The starting design was a nanobody (VHH) directed at a metallo-beta-lactamase domain-containing protein from Actinomycetes. All structures and binding effects described here were computed, and none was measured in a laboratory.

Target sequence: MTSTLIHGERDAALVDPPFTHDQIAEVGDWIEASGKRLRYVYVTHGHGDHWFGTGELLKRFPGATVYATEGTITVMREQATTGRAQLWDKQWPGLIPDSPVLAEPVPADGFELEGDVLRAVETGHTDTDHTTVLHVPSTGLVIAGDVAYNGVHQYFLEGADGGLDALDQVEALDPTAVVAGHKNTALPDSPAVLDQTRRYLRDVAELLDTCSNARDFFDEMLRRHPDRLNPGPVWYGAVALLGE

Starting nanobody: QVQLVESGGGLVQPGGSLRLSCAASGFIFSESGMNWVRQPPGKGLEWVSGIMGVIIYKTYADSVEGRFTIIRDNDKKMVYLQMTSLKTEDTAVYYCAKDLDPFGGFSRDPSDLESEGQGTQVTVSS

Here is the predicted structure of the unmutated complex.
Amino acid sequence: MTSTLIHGERDAALVDPPFTHDQIAEVGDWIEASGKRLRYVYVTHGHGDHWFGTGELLKRFPGATVYATEGTITVMREQATTGRAQLWDKQWPGLIPDSPVLAEPVPADGFELEGDVLRAVETGHTDTDHTTVLHVPSTGLVIAGDVAYNGVHQYFLEGADGGLDALDQVEALDPTAVVAGHKNTALPDSPAVLDQTRRYLRDVAELLDTCSNARDFFDEMLRRHPDRLNPGPVWYGAVALLGE
Amino acid sequence: QVQLVESGGGLVQPGGSLRLSCAASGFIFSESGMNWVRQPPGKGLEWVSGIMGVIIYKTYADSVEGRFTIIRDNDKKMVYLQMTSLKTEDTAVYYCAKDLDPFGGFSRDPSDLESEGQGTQVTVSS
Repeated sequence: MTSTLIHGERDAALVDPPFTHDQIAEVGDWIEASGKRLRYVYVTHGHGDHWFGTGELLKRFPGATVYATEGTITVMREQATTGRAQLWDKQWPGLIPDSPVLAEPVPADGFELEGDVLRAVETGHTDTDHTTVLHVPSTGLVIAGDVAYNGVHQYFLEGADGGLDALDQVEALDPTAVVAGHKNTALPDSPAVLDQTRRYLRDVAELLDTCSNARDFFDEMLRRHPDRLNPGPVWYGAVALLGE
Repeated sequence: QVQLVESGGGLVQPGGSLRLSCAASGFIFSESGMNWVRQPPGKGLEWVSGIMGVIIYKTYADSVEGRFTIIRDNDKKMVYLQMTSLKTEDTAVYYCAKDLDPFGGFSRDPSDLESEGQGTQVTVSS
């Protein structure tokens, strides 16, 4: 997953902190090396890998405010309780901090970093309810969270339609740069990832109609997208939608 | 608690073979993507190979494809790296790593991987 540091001359905002003790320490060191004061943490959506590190960050940077939309906060609560028991602590026992900090509701008009507005934009249901992106209108930057995937395979546990609708909303912002929630670090943060993500989801939709089993779907998606990394999401999406 | 213990390194001549082992405990091994990463002398970590947990799928860095084979044994909670046709460039400390992706994918970015072991040294000397 991708964490993004937005900064001016003095201040910074972090988008989507990671979730293990070691990852959080690395991000903390990165923020300190920047020389900037951490003012905000923004959470794009409620999946735990995008916010479980908030408690550790606030111990290190106690002046920061954690923001998310109210809908995202609802999902964050579910992730911190049921999600931890059913997934996160089973898969990563002992690696995730005990006390992540929930967000405060982000102001409807956005929040300011050194005079520049950072605005939450709701993009609806994708792999989770209440997915958002963070838009910086002054620069044309969009931190897309899991609406965009750059050079990696995608999650589509409930199909392609929600993701395609979310992409329409991000494209309407006319971004000049897009930071995907998951990316191949060798690739640039180009707005072209929106069209690439759209084409990927169209292949998902097509193959859900034409494939009768998860393995054929998985093999064909990998054949069509041989340069994308991280194939695990394809298998879980295929099983969720086609069965094993 | 996640524990990963590497072994099987050693000194070999170019063209030689080694099999590295990783003993895993403290997590649901059969559902986790597992990887090998290495740190050459004076360099950062680089991803070598990955294997999915829930289905048979393996990937390799271009530099090792055709020479290295990743193998997992879910019953024994072991991951292996069978190395053949070794080159001096393969000299590194090798670590096994658990994927931090929730569904066990291969990130290829070492920062998305969890390694808790000391690693095992492979030295290929001409």

Numbering is sequential along each chain, not by an antibody scheme, and residues belong to the nanobody unless identified as the target's.

In the model, M52, V54, I55 and Y57 of CDR2 covered a hydrophobic patch around target F218, P231 and W235. V2, F27 and I28 lay along the target's K90, P93 and L95, while E31, S32 and K98 hydrogen-bonded to target Q91. In CDR3, L100 and P102 rested on target W92, F103 met target Y155 and Y236, and D101 and the F106 backbone bonded to target N230. E114 and E116 sat near the like charge of target D22.

Each round mutated the parent, meaning the best design so far, and was compared with it.

## Round 1: D109S

D109S left predicted affinity about the same and was not kept. The aspartate had only grazed target T185 and the serine found no steady partner, so little seemed to depend on this charge.

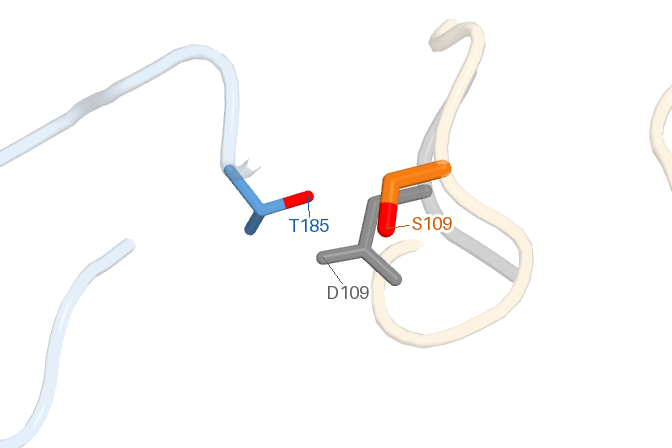
D109S beside target T185, with the old side chain gray, the new one orange and target residues blue. These views use one predicted model apiece and draw its polar contacts as dashes; the text counts only contacts that most of the models share.

## Round 2: F106Y

F106Y came out level in the prediction, and the parent stayed. Tyrosine still lay against target P231, but the backbone hydrogen bonds to target N230 disappeared, as did the S32 bond to target Q91, without evident net cost.

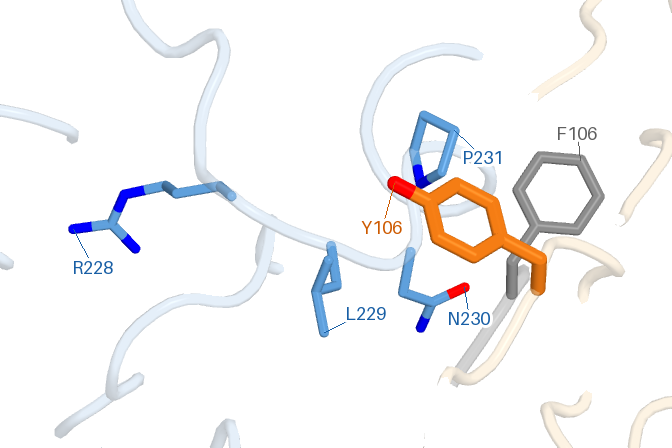
F106Y with target R228, L229, N230 and P231.

## Round 3: I28E and D101S

With I28E and D101S, the design was about as likely to bind, by the model, and neither was retained. E28 barely reached target K90, where isoleucine had packed, and formed no salt bridge despite the opposite charges. S101 kept a hydrogen bond to target N230 but not to target Y155. Target Q91 exchanged its bonds with E31 and S32 for one with the F103 backbone.

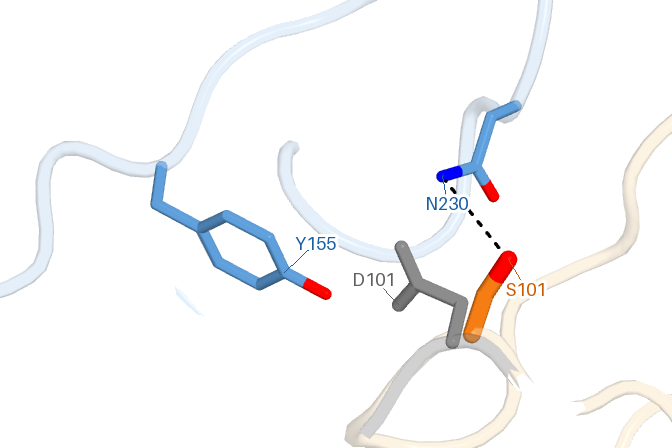
D101S with target Y155 and N230.

## Round 4: F103Y and S111D

Pairing F103Y with S111D made no clear difference to predicted affinity, so the parent stood. Y103 kept both aromatic neighbors and added contact with target L157 and a backbone hydrogen bond to target Y236. D111, replacing a serine that brushed target Q23, put a negative charge near target E26. A gain and a repulsion may have canceled.

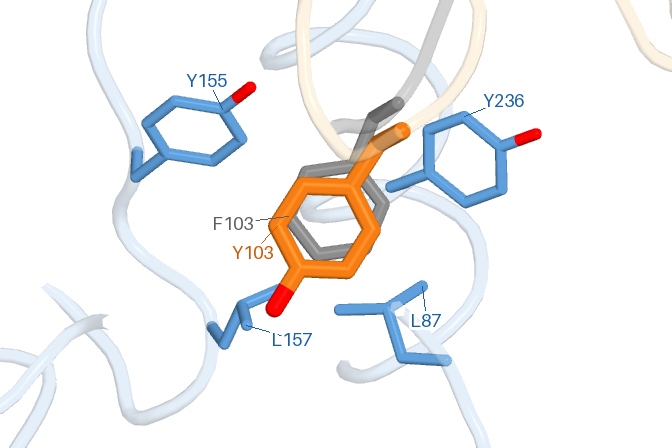
F103Y among target L87, Y155, L157 and Y236.

## Round 5: D101S

D101S alone was predicted to leave the complex about as stable and was set aside. This time the short serine bonded to neither Y155 nor N230 of the target, suggesting that the aspartate's hydrogen bonds brought little net benefit.

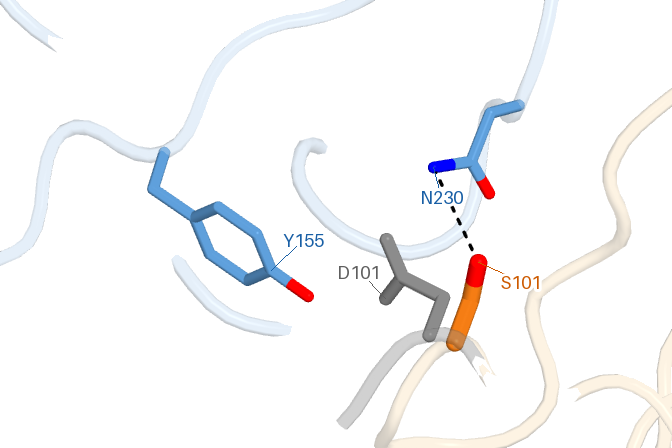
D101S as a single mutation, beside target Y155 and N230.

## Round 6: G26M and S32T

G26M with S32T came out behind in the prediction and was dropped. G26 had skimmed target P93, and S32 had bonded to target Q91. The variant could not be placed confidently, so no new contacts explained the result. Added bulk or the loss of a flexible glycine might have disturbed CDR1.

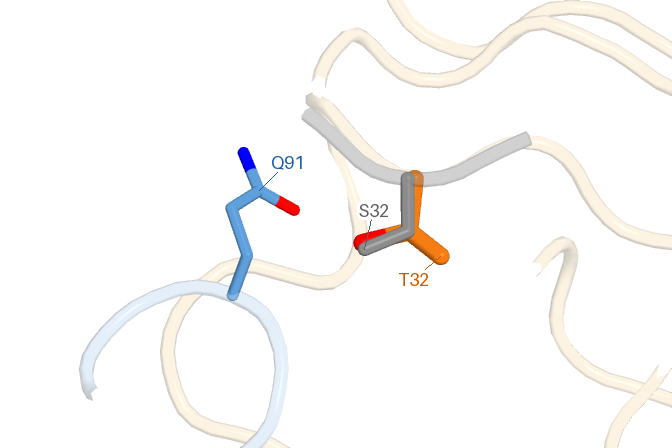
S32T with target Q91.

## Round 7: F106S and D112L

Predicted affinity held steady with F106S and D112L, and neither was carried forward. S106 gave up the ring's contact with target P231 but kept a backbone-to-backbone bond with target N230, which suggested that the ring was dispensable. L112, like the aspartate, hardly touched target M1.

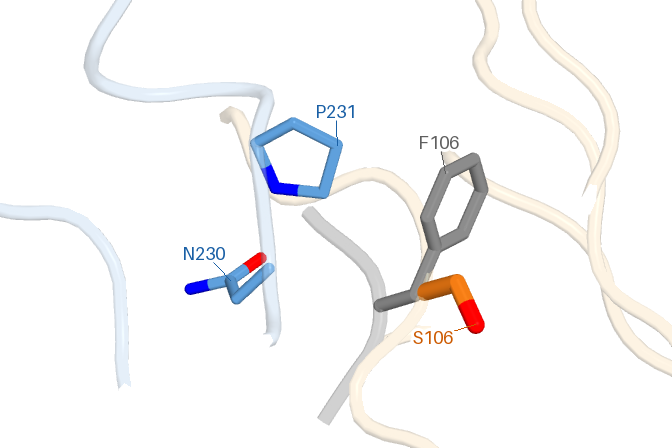
F106S beside target N230 and P231.

## Round 8: E31F and E114Q

E31F and E114Q together were predicted to destabilize the complex greatly and were discarded. Phenylalanine could not supply the E31 side chain's hydrogen bond to target Q91, while glutamine removed a negative charge near target D22. With no reliable binding pose and neither mutation tested alone, the cause remained open.

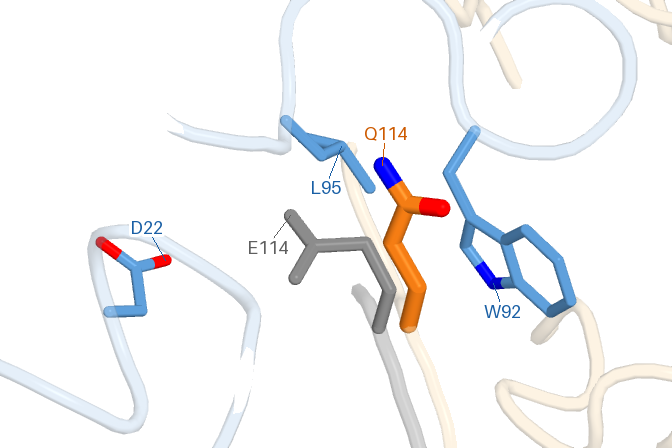
E114Q with target D22, W92 and L95.

## Round 9: D101E and F106L

D101E with F106L came out ahead in the prediction and became the parent. The longer E101 lost the bond to target Y155 but both hydrogen-bonded to and packed against target N230. L106 kept the backbone bonds to that asparagine while releasing target P231. Elsewhere, the L100 backbone gained a bond to target W92, and a few contacts lapsed, including S32 with target Q91. A closer fit around target N230 may have helped, though neither mutation could be credited alone.

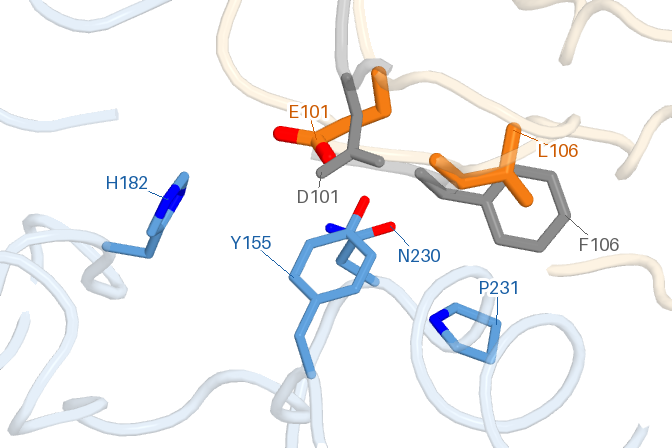
D101E and F106L with target Y155, H182, N230 and P231.

## Round 10: L106T

L106T left the design no more or less likely to bind, by the model, so leucine stayed. Threonine lost the backbone-to-backbone link with target N230 but still bonded to that residue through its own main chain. Side-chain identity again seemed to matter little here.

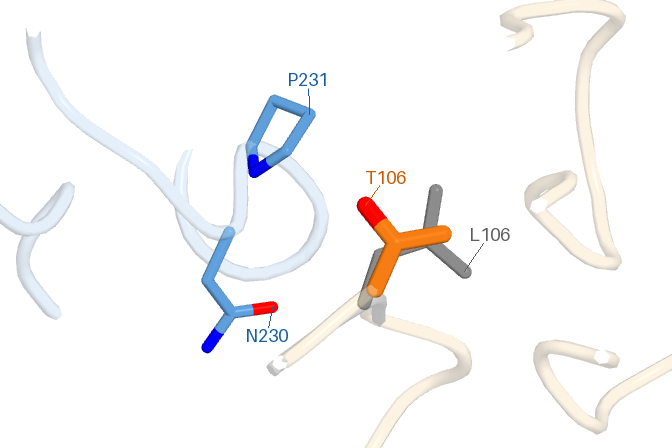
L106T beside target N230 and P231.

## Round 11: I55V and K58T

Predicted affinity was higher with I55V and K58T, and both were carried forward. Valine touched target R215, F218 and W235, as isoleucine had in the parent, and position 58 had no steady target contact before or after. The neighboring I56 gained a backbone hydrogen bond to target R215. The smaller valine may have let the loop settle, or removing a positive charge may have eased the approach to the arginine.

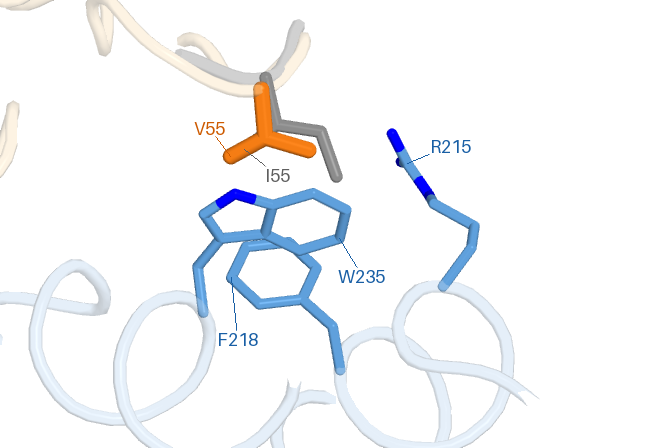
I55V against target R215, F218 and W235.

## Round 12: E114Y

E114Y was predicted to stabilize the complex and joined the parent. Tyrosine kept the contact with target L95 and removed the like charge beside target D22, although M52 slipped off target F218 and V55 off target R215. Relief of repulsion and a ring suited to a leucine neighbor were plausible reasons. E114Q had also removed the charge in round 8, but E31F could have masked any benefit.

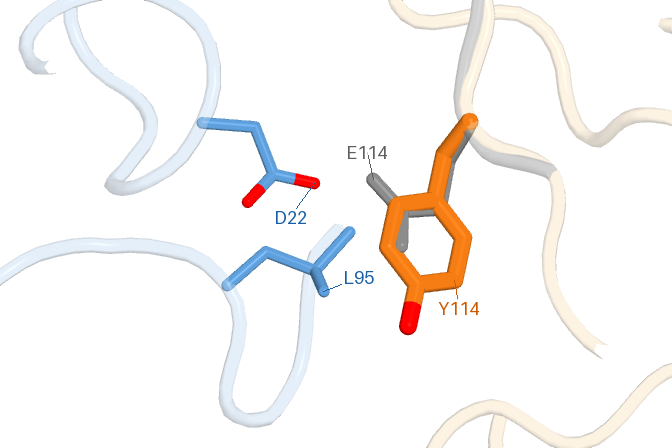
E114Y with target D22 and L95.

## Round 13: E31H and L100V

E31H and L100V made the design less likely to bind, by the model, and were not kept. Histidine lost the hydrogen bond to target Q91. The shorter V100 made a backbone bond to target W92 but no longer reached target T20 and Q23. Farther away, I28 left target K90 and V55 left target F218 and W235, with M52 and I56 taking up contacts on that aromatic patch. Either mutation could have caused the decline.

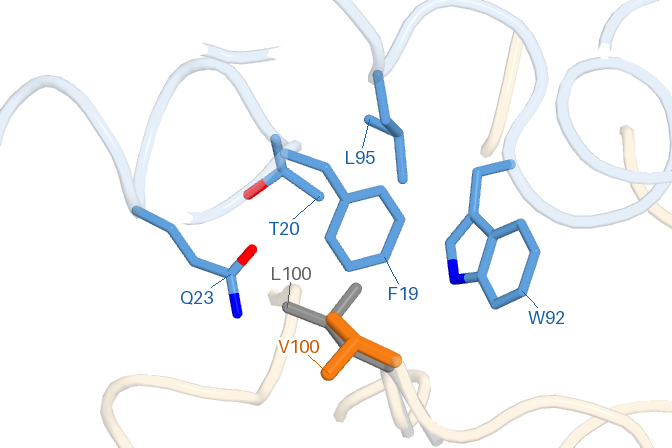
L100V with target F19, T20, Q23, W92 and L95.

## Round 14: D112Y

D112Y tied with the parent in the prediction and was left out. The aspartate had by now formed a hydrogen bond to target Q23. Tyrosine instead lay against target M1 and bonded to its backbone, apparently an even trade.

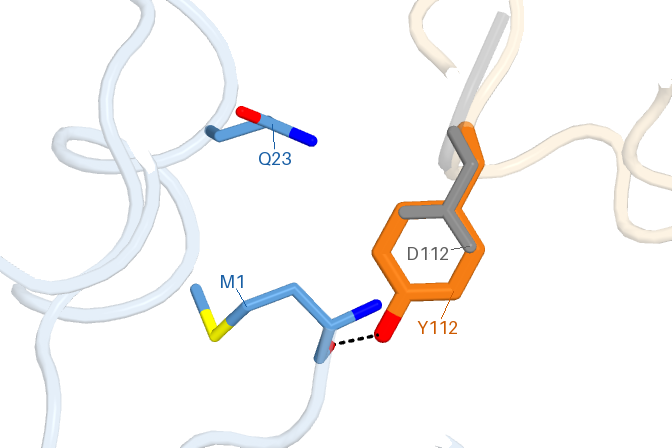
D112Y with target M1 and Q23.

## Round 15: I28T and V55I

I28T and the reversion V55I scarcely moved predicted affinity, and the parent remained. T28 lost contact with target K90, while I55 added target R215 to its aromatic neighbors. Unless these effects offset each other, valine was probably not essential to the gain in round 11.

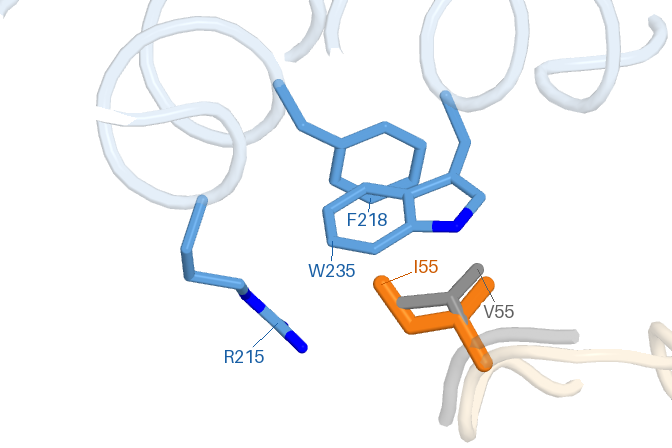
V55I against target R215, F218 and W235.

## Round 16: E101D and F103Y

The reversion E101D, combined with F103Y, came out about even in the prediction and was not adopted. D101 still bonded to target N230 but no longer packed against it, and Y103 traded contact with target L87 for a hydrogen bond to target H47. Target Q91 lost its bond with E31 and gained others with K98 and the I28 backbone, which may have compensated.

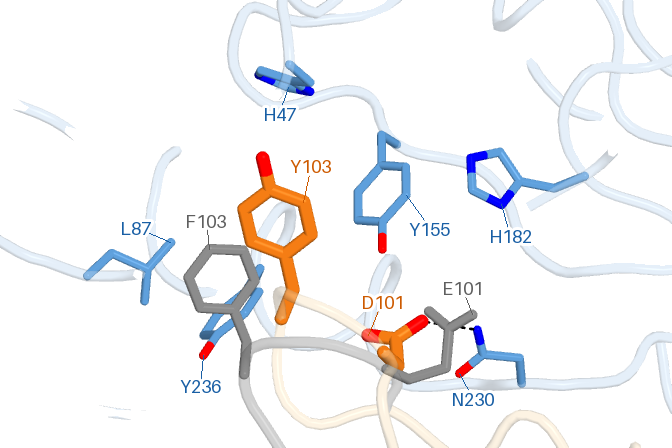
F103Y and E101D with target H47, L87, Y155, H182, N230 and Y236.

## The final design and what the predictions favor

The best design was the parent from round 12, carrying I55V, K58T, D101E, F106L and E114Y. It came out far ahead of the start in the prediction, with moderate confidence in its modelled interface.

Final nanobody: QVQLVESGGGLVQPGGSLRLSCAASGFIFSESGMNWVRQPPGKGLEWVSGIMGVVIYTTYADSVEGRFTIIRDNDKKMVYLQMTSLKTEDTAVYYCAKDLEPFGGLSRDPSDLYSEGQGTQVTVSS

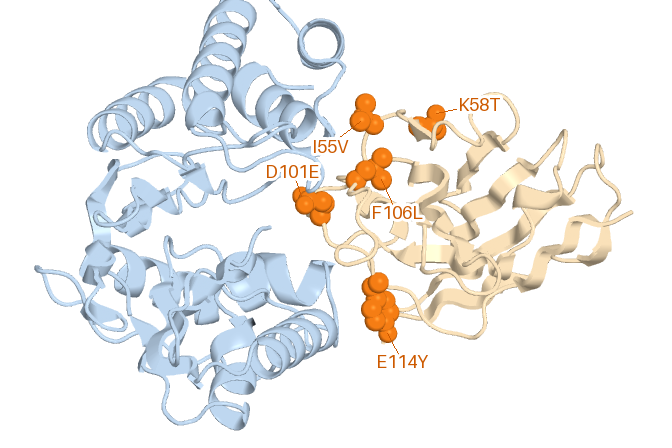
The final complex, with the target pale blue, the nanobody pale orange and side chains that differ from the start as orange spheres.

The predictions favored a binder with hydrophobic side chains at 52, 54, 55 and 57 over the target's F218, P231 and W235 patch, and an aromatic ring at 103 against target Y155 and Y236. Of these positions, only 55 and 103 were varied, and only conservatively. Glutamate at 101 with leucine at 106 suited target N230, although both positions tolerated other residues. Valine at 55 and threonine at 58 were likewise favored as a pair. The clearest single preference was for tyrosine over glutamate at 114, beside target D22 and L95.

The predictions argued against an acid at 114, and for caution in replacing G26, the polar E31 and S32 near target Q91, or L100 against target T20 and Q23. Every variant that fell behind altered at least one of those four residues, though always as part of a double mutation.